# Mutating an antibody against a phytoplasma GGDEF domain

The target is the GGDEF domain of the membrane protein-large ribosomal subunit bL9 fusion protein from Aster yellows witches'-broom phytoplasma.

Target sequence: KTLAIAMIAFDNLAESLIRYDLSEQSQIQGEYLSALSDYIEPYESYLKQLIDDRFLLLLNRQNLDKMLENKFSILDTIRNISHKYQLKVTLSMGIACWNLSYEKLATYSQNAIELAQKRGGDQVVVNIE

Starting antibody Fv, with heavy and light chains each numbered sequentially: VH: QVQLQESGPGLVKPSETLSLTCTVSGFSDNMADWHWVRQAPGKGLEWLGVIDFFLITTYNTPFTSRLTISVDTSKNQFSLKLSSVTAADTAVYYCAREKHLLLNHWGQGTLVTVSS VL: EIVLTQSPDFQSVTPKEKVTITCRASQSVNVYLHWYQQKPDQSPKLLIKHVSIPVSGIPSRFSGSGSGTDFTLTINSLEAEDAATYYCQQDYSDLSTFGQGTKLEIK

The two are predicted to dock like this:
Amino acid sequence: KTLAIAMIAFDNLAESLIRYDLSEQSQIQGEYLSALSDYIEPYESYLKQLIDDRFLLLLNRQNLDKMLENKFSILDTIRNISHKYQLKVTLSMGIACWNLSYEKLATYSQNAIELAQKRGGDQVVVNIE
Amino acid sequence: QVQLQESGPGLVKPSETLSLTCTVSGFSDNMADWHWVRQAPGKGLEWLGVIDFFLITTYNTPFTSRLTISVDTSKNQFSLKLSSVTAADTAVYYCAREKHLLLNHWGQGTLVTVSS
Amino acid sequence: EIVLTQSPDFQSVTPKEKVTITCRASQSVNVYLHWYQQKPDQSPKLLIKHVSIPVSGIPSRFSGSGSGTDFTLTINSLEAEDAATYYCQQDYSDLSTFGQGTKLEIK
Repeated sequence: KTLAIAMIAFDNLAESLIRYDLSEQSQIQGEYLSALSDYIEPYESYLKQLIDDRFLLLLNRQNLDKMLENKFSILDTIRNISHKYQLKVTLSMGIACWNLSYEKLATYSQNAIELAQKRGGDQVVVNIE
Repeated sequence: QVQLQESGPGLVKPSETLSLTCTVSGFSDNMADWHWVRQAPGKGLEWLGVIDFFLITTYNTPFTSRLTISVDTSKNQFSLKLSSVTAADTAVYYCAREKHLLLNHWGQGTLVTVSS
Repeated sequence: EIVLTQSPDFQSVTPKEKVTITCRASQSVNVYLHWYQQKPDQSPKLLIKHVSIPVSGIPSRFSGSGSGTDFTLTINSLEAEDAATYYCQQDYSDLSTFGQGTKLEIK
């Protein structure tokens, strides 16, 4: 089975939460995290936290194809949370899916998320064969 | 439903190696991190260490010289070895599965007594 | 190493009362603070994840709050089956740690 690595980042999260007190920041941040975990729950996948608001997601090609078909609905879910709290937080993803080592897949997915963020965030860049 | 079961000797002599196995069943995938936690009688939970999906291990500081965690994917098992045990290592040992960044599934625990 | 200190260590409580358990971290753990319940002779059970998000199936009387270094588990109307030991846990650091535990007994 061909594996995919998705790098995931919440755009502008820390900066956006400053207007809330610390307890409210924790509640809102928990909502974003819960939305991400709920989105990936139906897929056999591995989620690893990186530094701060960044995550690595490992999944198979079949599950990536399902996310492509639903047009990465997690982005809409995150936008809805942000609208509820009057925040400009969005989600960016960079995805690589090749028959390569995990290390090379991680590099390609990192390049993809950097491109997504350079383009203004709130989008998914997919690098698949 | 994923299930975890600890197994191994219930009695270990001082200075020897404590060796436990956690057997995973119930249609679990390998896309998880595997933890060991212990609890001395009447005491709290103490995290021992983890082996992640990429087979990288992290051990709690007091155990770095004595603890080894390993995986045998062909048997759906992961293991703990703790060398040079003393009476202070008497505890209930739990294995636990981390999925979605949380310890969602725990074994029932197995008591290991270190005594002559 | 991040040390978690719970308060109180032990509390004897009348049913229907509100119970508050605190957990203080030696340094910030962001939102990576979770609460577990452990009944006698049982393995721990996750109650609250990420400070304040209840796990599916947990009674609504359980709630969590806090931020950074100071966290609270609240049981708004204690039931008899809530007699247990409660632990906070952080996994912000690569070296996960647990609080020392808070034992609740029913009067």

Every structure and change in binding here is a computed prediction, not a measurement.

## Asparagine in place of light Ser52

True or false: relative to the starting design, this mutation would favor binding.

Prediction: False; it would disfavor binding. Either side chain at this CDR-L2 position only grazes target Gln27, so local contacts do not explain the decline. Serine stays.

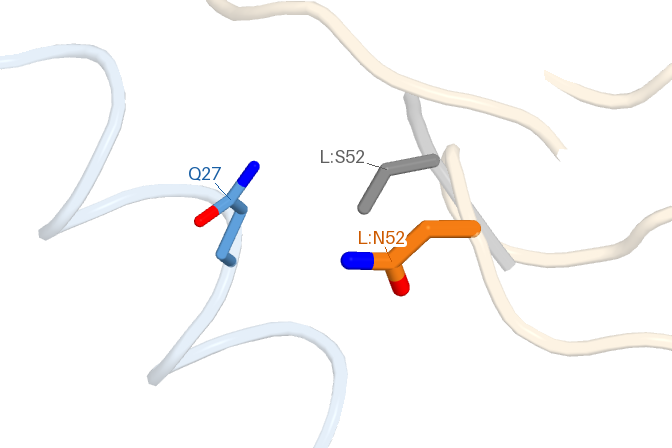
Asparagine (orange) in place of light Ser52 (gray), with target Gln27 (blue). Only one of the repeated predictions is pictured each time, with dashes for its possible hydrogen bonds; a bond that most other predictions lack is treated as absent in the text.

## Proline in place of heavy His100

Does this variant bind less well than the starting design?

Prediction: No, it binds better. In CDR-H3, histidine rests against target Ile40 and Glu41, hydrogen-bonding to the latter. Proline loses that bond but also reaches target Ser37 and Leu47, suggesting that its compact, rigid ring fits better. This becomes the best design so far.

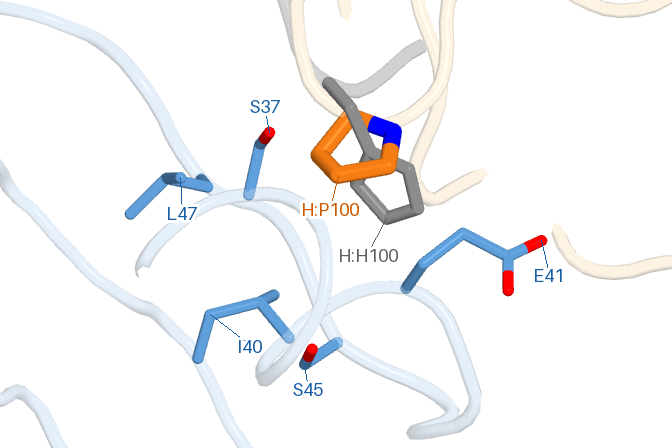
Proline in place of heavy His100, with target Ser37, Ile40, Glu41 and Leu47.

## Asparagine in place of heavy Asp29, heavy Pro100 and light Tyr32

Do these three asparagines reduce binding?

Prediction: No, binding holds. Heavy Asn29 replaces repulsion from target Glu44 with a hydrogen bond, while heavy Asn100 trades some packing for a bond to target Glu41. Light Asn32 still bonds to target Gln49 but loses Leu33. Gains and losses may cancel, and none of the mutations is kept.

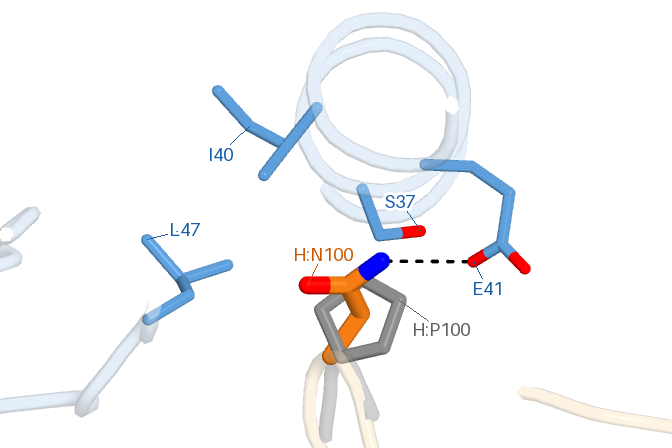
Asparagine in place of heavy Pro100, with target Ile40 and Glu41.

## Serine in place of heavy Asp29, methionine in place of heavy Leu101

If you tried this pair, what outcome would you anticipate?

Prediction: Essentially no change. Serine removes the negative charge beside target Glu44. Methionine, hydrophobic like leucine, keeps target Leu47 and Phe55 while exchanging Lys48 for Gln49. Neither goes forward.

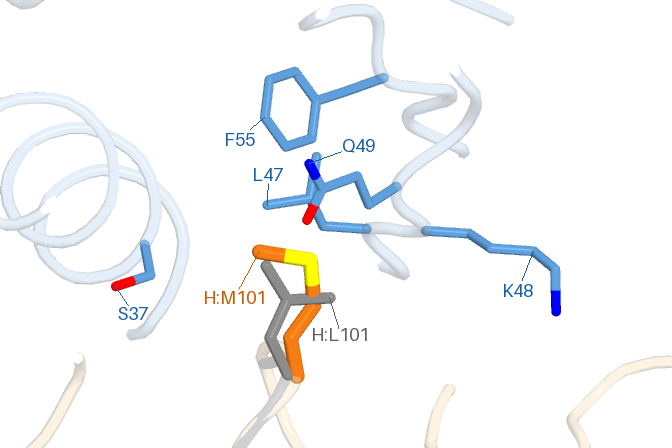
Methionine in place of heavy Leu101, with target Leu47, Lys48, Gln49 and Phe55.

## Glutamate in place of heavy Asp33

True or false: relative to the best design so far, glutamate would favor binding.

Prediction: False; binding would be about the same. The longer CDR-H1 acid keeps its hydrogen bond to target Tyr46 and adds a salt bridge to Lys48. Heavy Asp52 already pairs with that lysine, so another partner may add little. Aspartate stays.

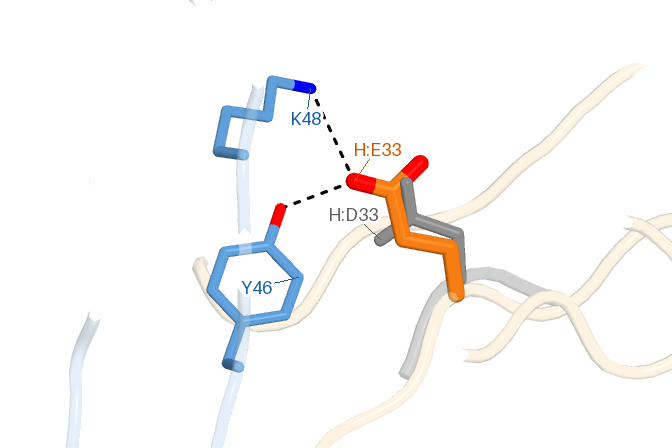
Glutamate in place of heavy Asp33, with target Tyr46 and Lys48.

## Threonine in place of light Asn30

Does the threonine variant bind less well?

Prediction: Probably, yes. Asparagine in CDR-L1 merely brushes target Gln29, and threonine makes no lasting contact, a difference that explains little. Asparagine is retained.

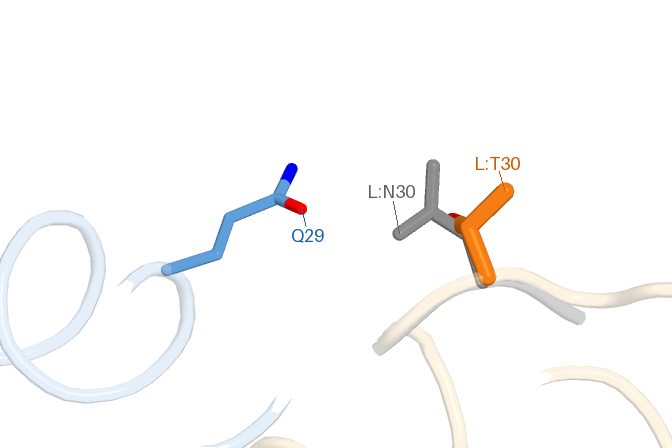
Threonine in place of light Asn30, with target Gln29.

## Tyrosine in place of light Val31, threonine in place of light His50

Does this pair reduce binding?

Prediction: Yes, greatly. Tyrosine extends valine's contacts with target Ser26 and Gln29 to Gly30 and Leu33. Threonine swaps histidine's hydrogen bond to target Ser34 for one to the Gly30 backbone. Crowding against this helix or losing the serine bond could be responsible; both mutations are dropped.

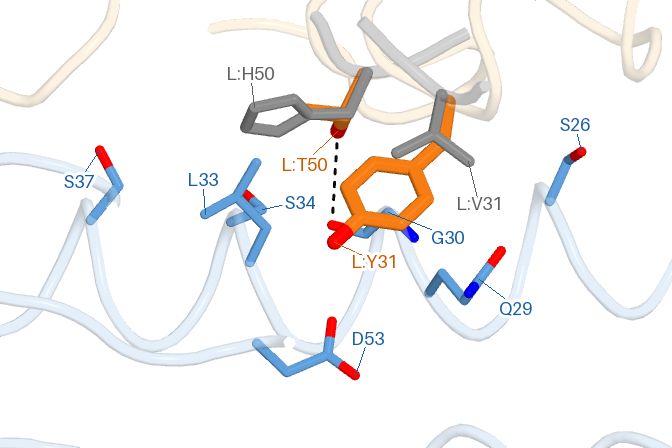
Tyrosine and threonine in place of light Val31 and His50, with target Gly30, Leu33 and Ser34.

## Tryptophan in place of heavy Leu101

What would you anticipate from tryptophan here?

Prediction: Essentially no change. It keeps target Leu47 and Phe55, loses Lys48, reaches Leu33, Ser37 and Gln49, and hydrogen-bonds to the Leu47 backbone. The site seems to accept hydrophobic bulk without rewarding it, and leucine stays.

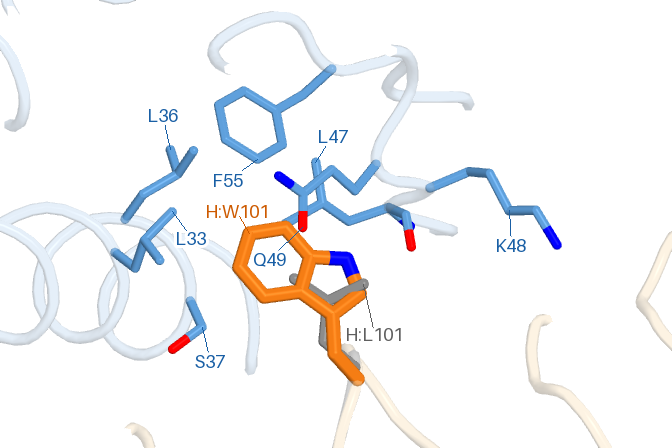
Tryptophan in place of heavy Leu101, with target Leu33, Leu47 and Phe55.

## Histidine in place of heavy Asp29, leucine in place of heavy Phe53

True or false: together, these would favor binding.

Prediction: False; binding would hardly change. Histidine relieves repulsion from target Glu44 and bonds to the Tyr43 backbone. Leucine keeps target Tyr46 but loses Leu58, and heavy Asp52 loses its salt bridge. These effects may offset each other; neither mutation is kept.

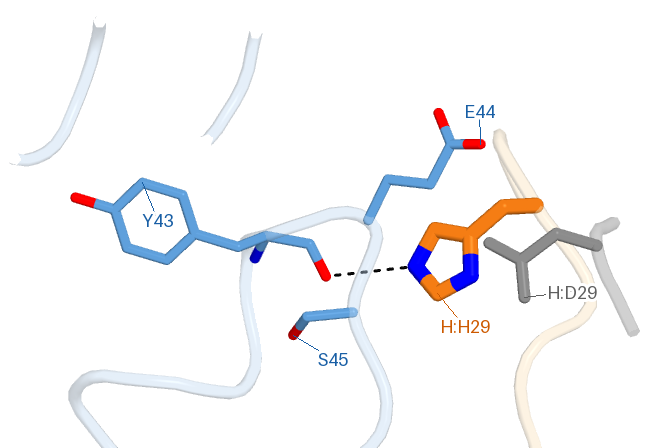
Histidine in place of heavy Asp29, with target Tyr43 and Glu44.

## Methionine in place of heavy Asp52, tyrosine in place of light Ile53

Does this variant bind less well than the best design so far?

Prediction: Yes, far less well. Uncharged methionine touches target Lys48 but cannot form aspartate's salt bridge. Tyrosine loses isoleucine's contact with target Gly30, and light His50 no longer bonds to target Ser34. Either mutation could be costly, and both are discarded.

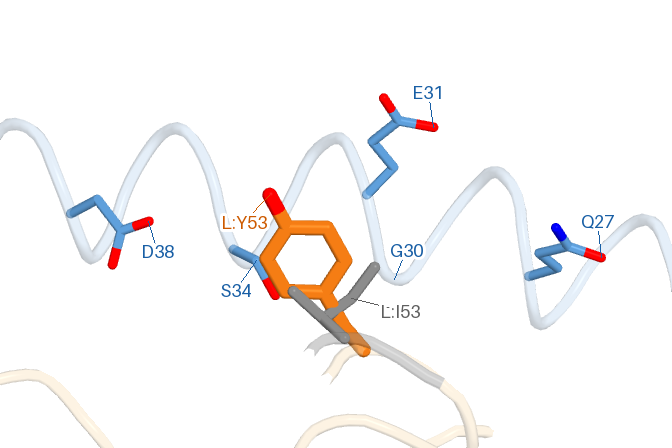
Tyrosine in place of light Ile53, with target Gly30, Glu31 and Ser34.

## Glutamine in place of light Ser52

Does glutamine reduce binding?

Prediction: Yes, it reduces it. Where serine grazes target Gln27, glutamine lies against it and bonds to its backbone, but light Ile53 and Ser67 lose helix contacts. Since asparagine also fares worse, this position may need a small residue. Serine remains.

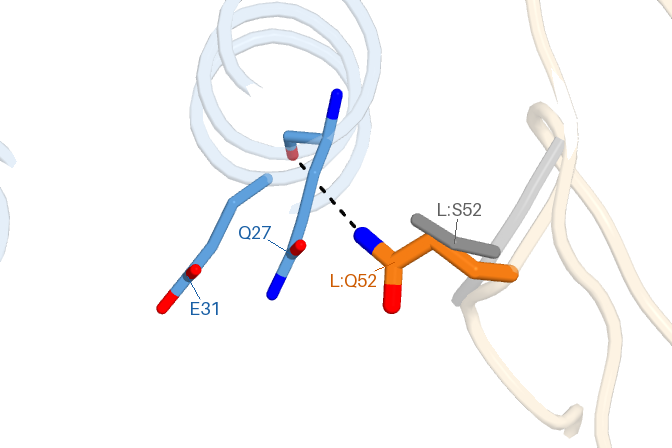
Glutamine in place of light Ser52, with target Gln27 and Glu31.

## Histidine in place of light Ile53

What outcome would you expect from histidine?

Prediction: A decline. It retains isoleucine's contacts with target Gly30, Glu31 and Ser34 and adds hydrogen bonding to the helix backbone. Those bonds may not repay the cost of stripping water from a polar ring. Isoleucine stays.

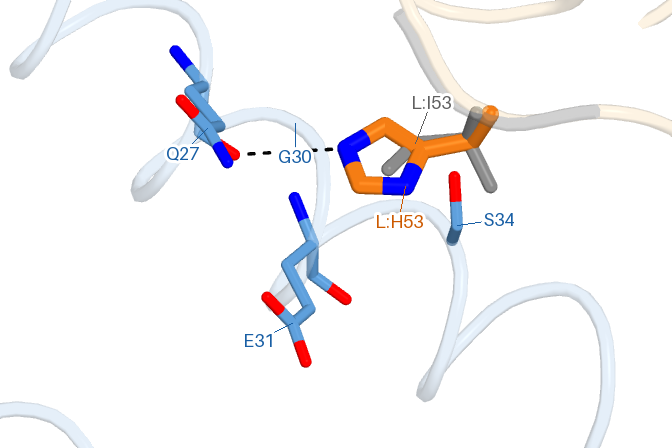
Histidine in place of light Ile53, with target Gln27, Gly30, Glu31 and Ser34.

## Serine in place of heavy Asp29, arginine in place of light Tyr92

True or false: this pair would favor binding.

Prediction: True, slightly. Serine again removes repulsion from target Glu44, while in CDR-L3 neither tyrosine nor arginine makes a steady contact. Serine brought no gain alongside heavy Met101, which hints at a role for arginine without isolating it. Both are carried forward.

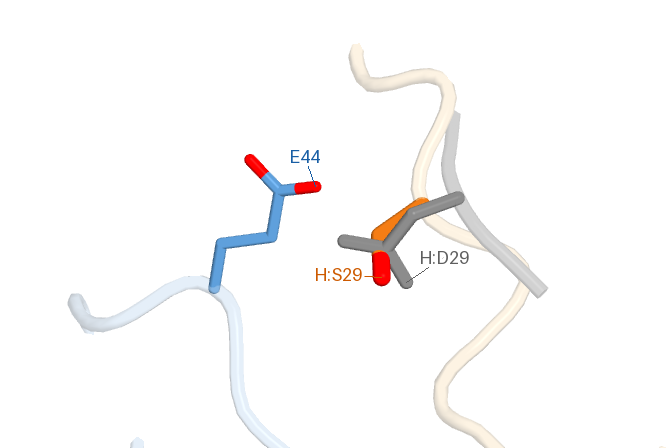
Serine in place of heavy Asp29, with target Glu44.

## Aspartate in place of heavy Ser29, asparagine in place of heavy Pro100 and light Tyr32

Does this variant bind less well?

Prediction: No, it binds slightly better. Repulsion from target Glu44 returns, heavy Asn100 only skims proline's patch, and light Asn32 keeps its bond to target Gln49 but loses Leu33. These changes do not explain the gain, though light Arg92 forms a salt bridge with target Asp52 in this design. All three mutations are kept.

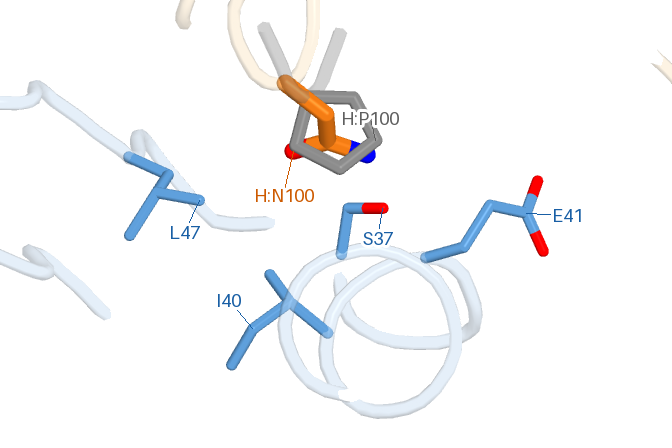
Asparagine in place of heavy Pro100, with target Ser37, Ile40, Glu41 and Leu47.

## Asparagine, tyrosine and serine in place of light Asp91, Arg92 and Asp94, respectively

Do these mutations reduce binding?

Prediction: Yes, slightly. Light positions 91 and 94 make no lasting contact before or after. Tyrosine replaces the salt bridge to target Asp52 with a hydrogen bond, so lost charge pairing is a plausible cause. The variant is set aside.

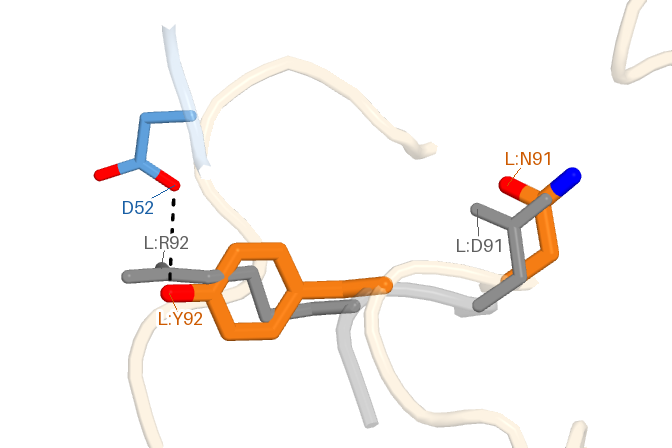
Asparagine and tyrosine in place of light Asp91 and Arg92, with target Asp52.

## Histidine in place of light Ile53, alanine in place of light Arg92

If you combined these, what would you anticipate?

Prediction: A large decline. Alanine abandons the salt bridge to target Asp52, while histidine spreads beyond target Gly30 onto Glu31 and Ser34. Histidine alone is also unfavorable, and losing the bridge may compound that. Neither is kept.

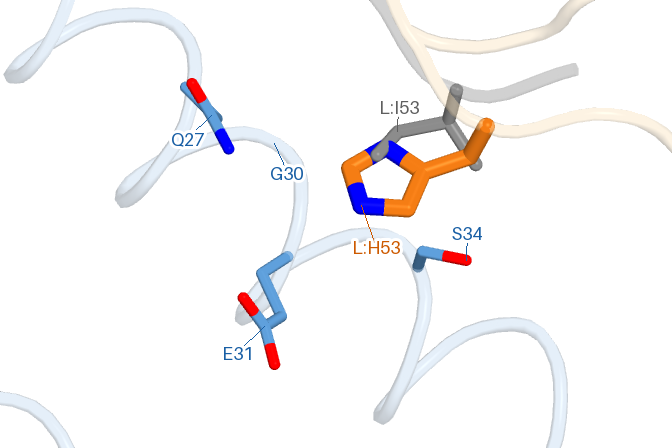
Histidine in place of light Ile53, with target Gly30, Glu31 and Ser34.

## Proline in place of heavy Asn100, valine in place of light Ile53

True or false: these mutations would favor binding.

Prediction: True, slightly. Proline restores packing against target Ser37, Ile40, Glu41 and Leu47. Valine meets target Glu31 and Ser34 instead of Gly30, and light His50 regains its bond to target Ser34. Either compact side chain may improve the fit, and both are kept.

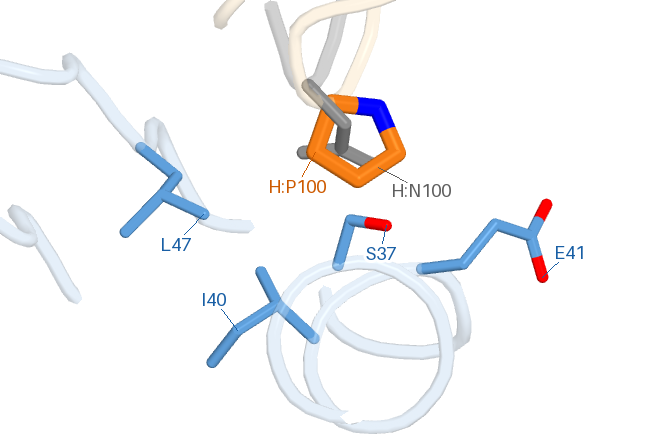
Proline in place of heavy Asn100, with target Ser37, Ile40, Glu41 and Leu47.

## What does this target want from a binder?

The best design overall is: VH: QVQLQESGPGLVKPSETLSLTCTVSGFSDNMADWHWVRQAPGKGLEWLGVIDFFLITTYNTPFTSRLTISVDTSKNQFSLKLSSVTAADTAVYYCAREKPLLLNHWGQGTLVTVSS VL: EIVLTQSPDFQSVTPKEKVTITCRASQSVNVNLHWYQQKPDQSPKLLIKHVSVPVSGIPSRFSGSGSGTDFTLTINSLEAEDAATYYCQQDRSDLSTFGQGTKLEIK

It differs from the start by heavy Pro100 and light Asn32, Val53 and Arg92, and is predicted to bind far better, with a confidently modelled interface.

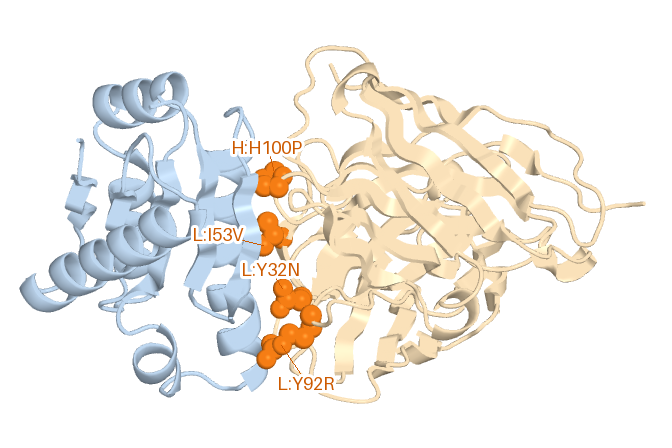
The final complex, with the target pale blue, the binder pale orange and side chains changed from the start as orange spheres.

On the heavy chain, the predictions favor proline at 100 against target Ile40 and Leu47, although asparagine is tolerated in combination. Leucine, methionine or tryptophan serves at 101. Heavy Met31, Phe53 and Phe54 provide hydrophobic cover for target Tyr46 and Leu58, while heavy Asp33 and Asp52 engage target Tyr46 and Lys48. Removing the charge at heavy 29 shows no consistent benefit.

On the light chain, they favor a positive charge at 92 opposite target Asp52 and a hydrogen-bonding residue at 32 for target Gln49. Along the target helix, they favor keeping light Val31, His50 and the small Ser52, with valine or isoleucine at 53. They disfavor amides at light 52, aromatic rings at light 53, and light Tyr31 combined with Thr50, even where these add contacts.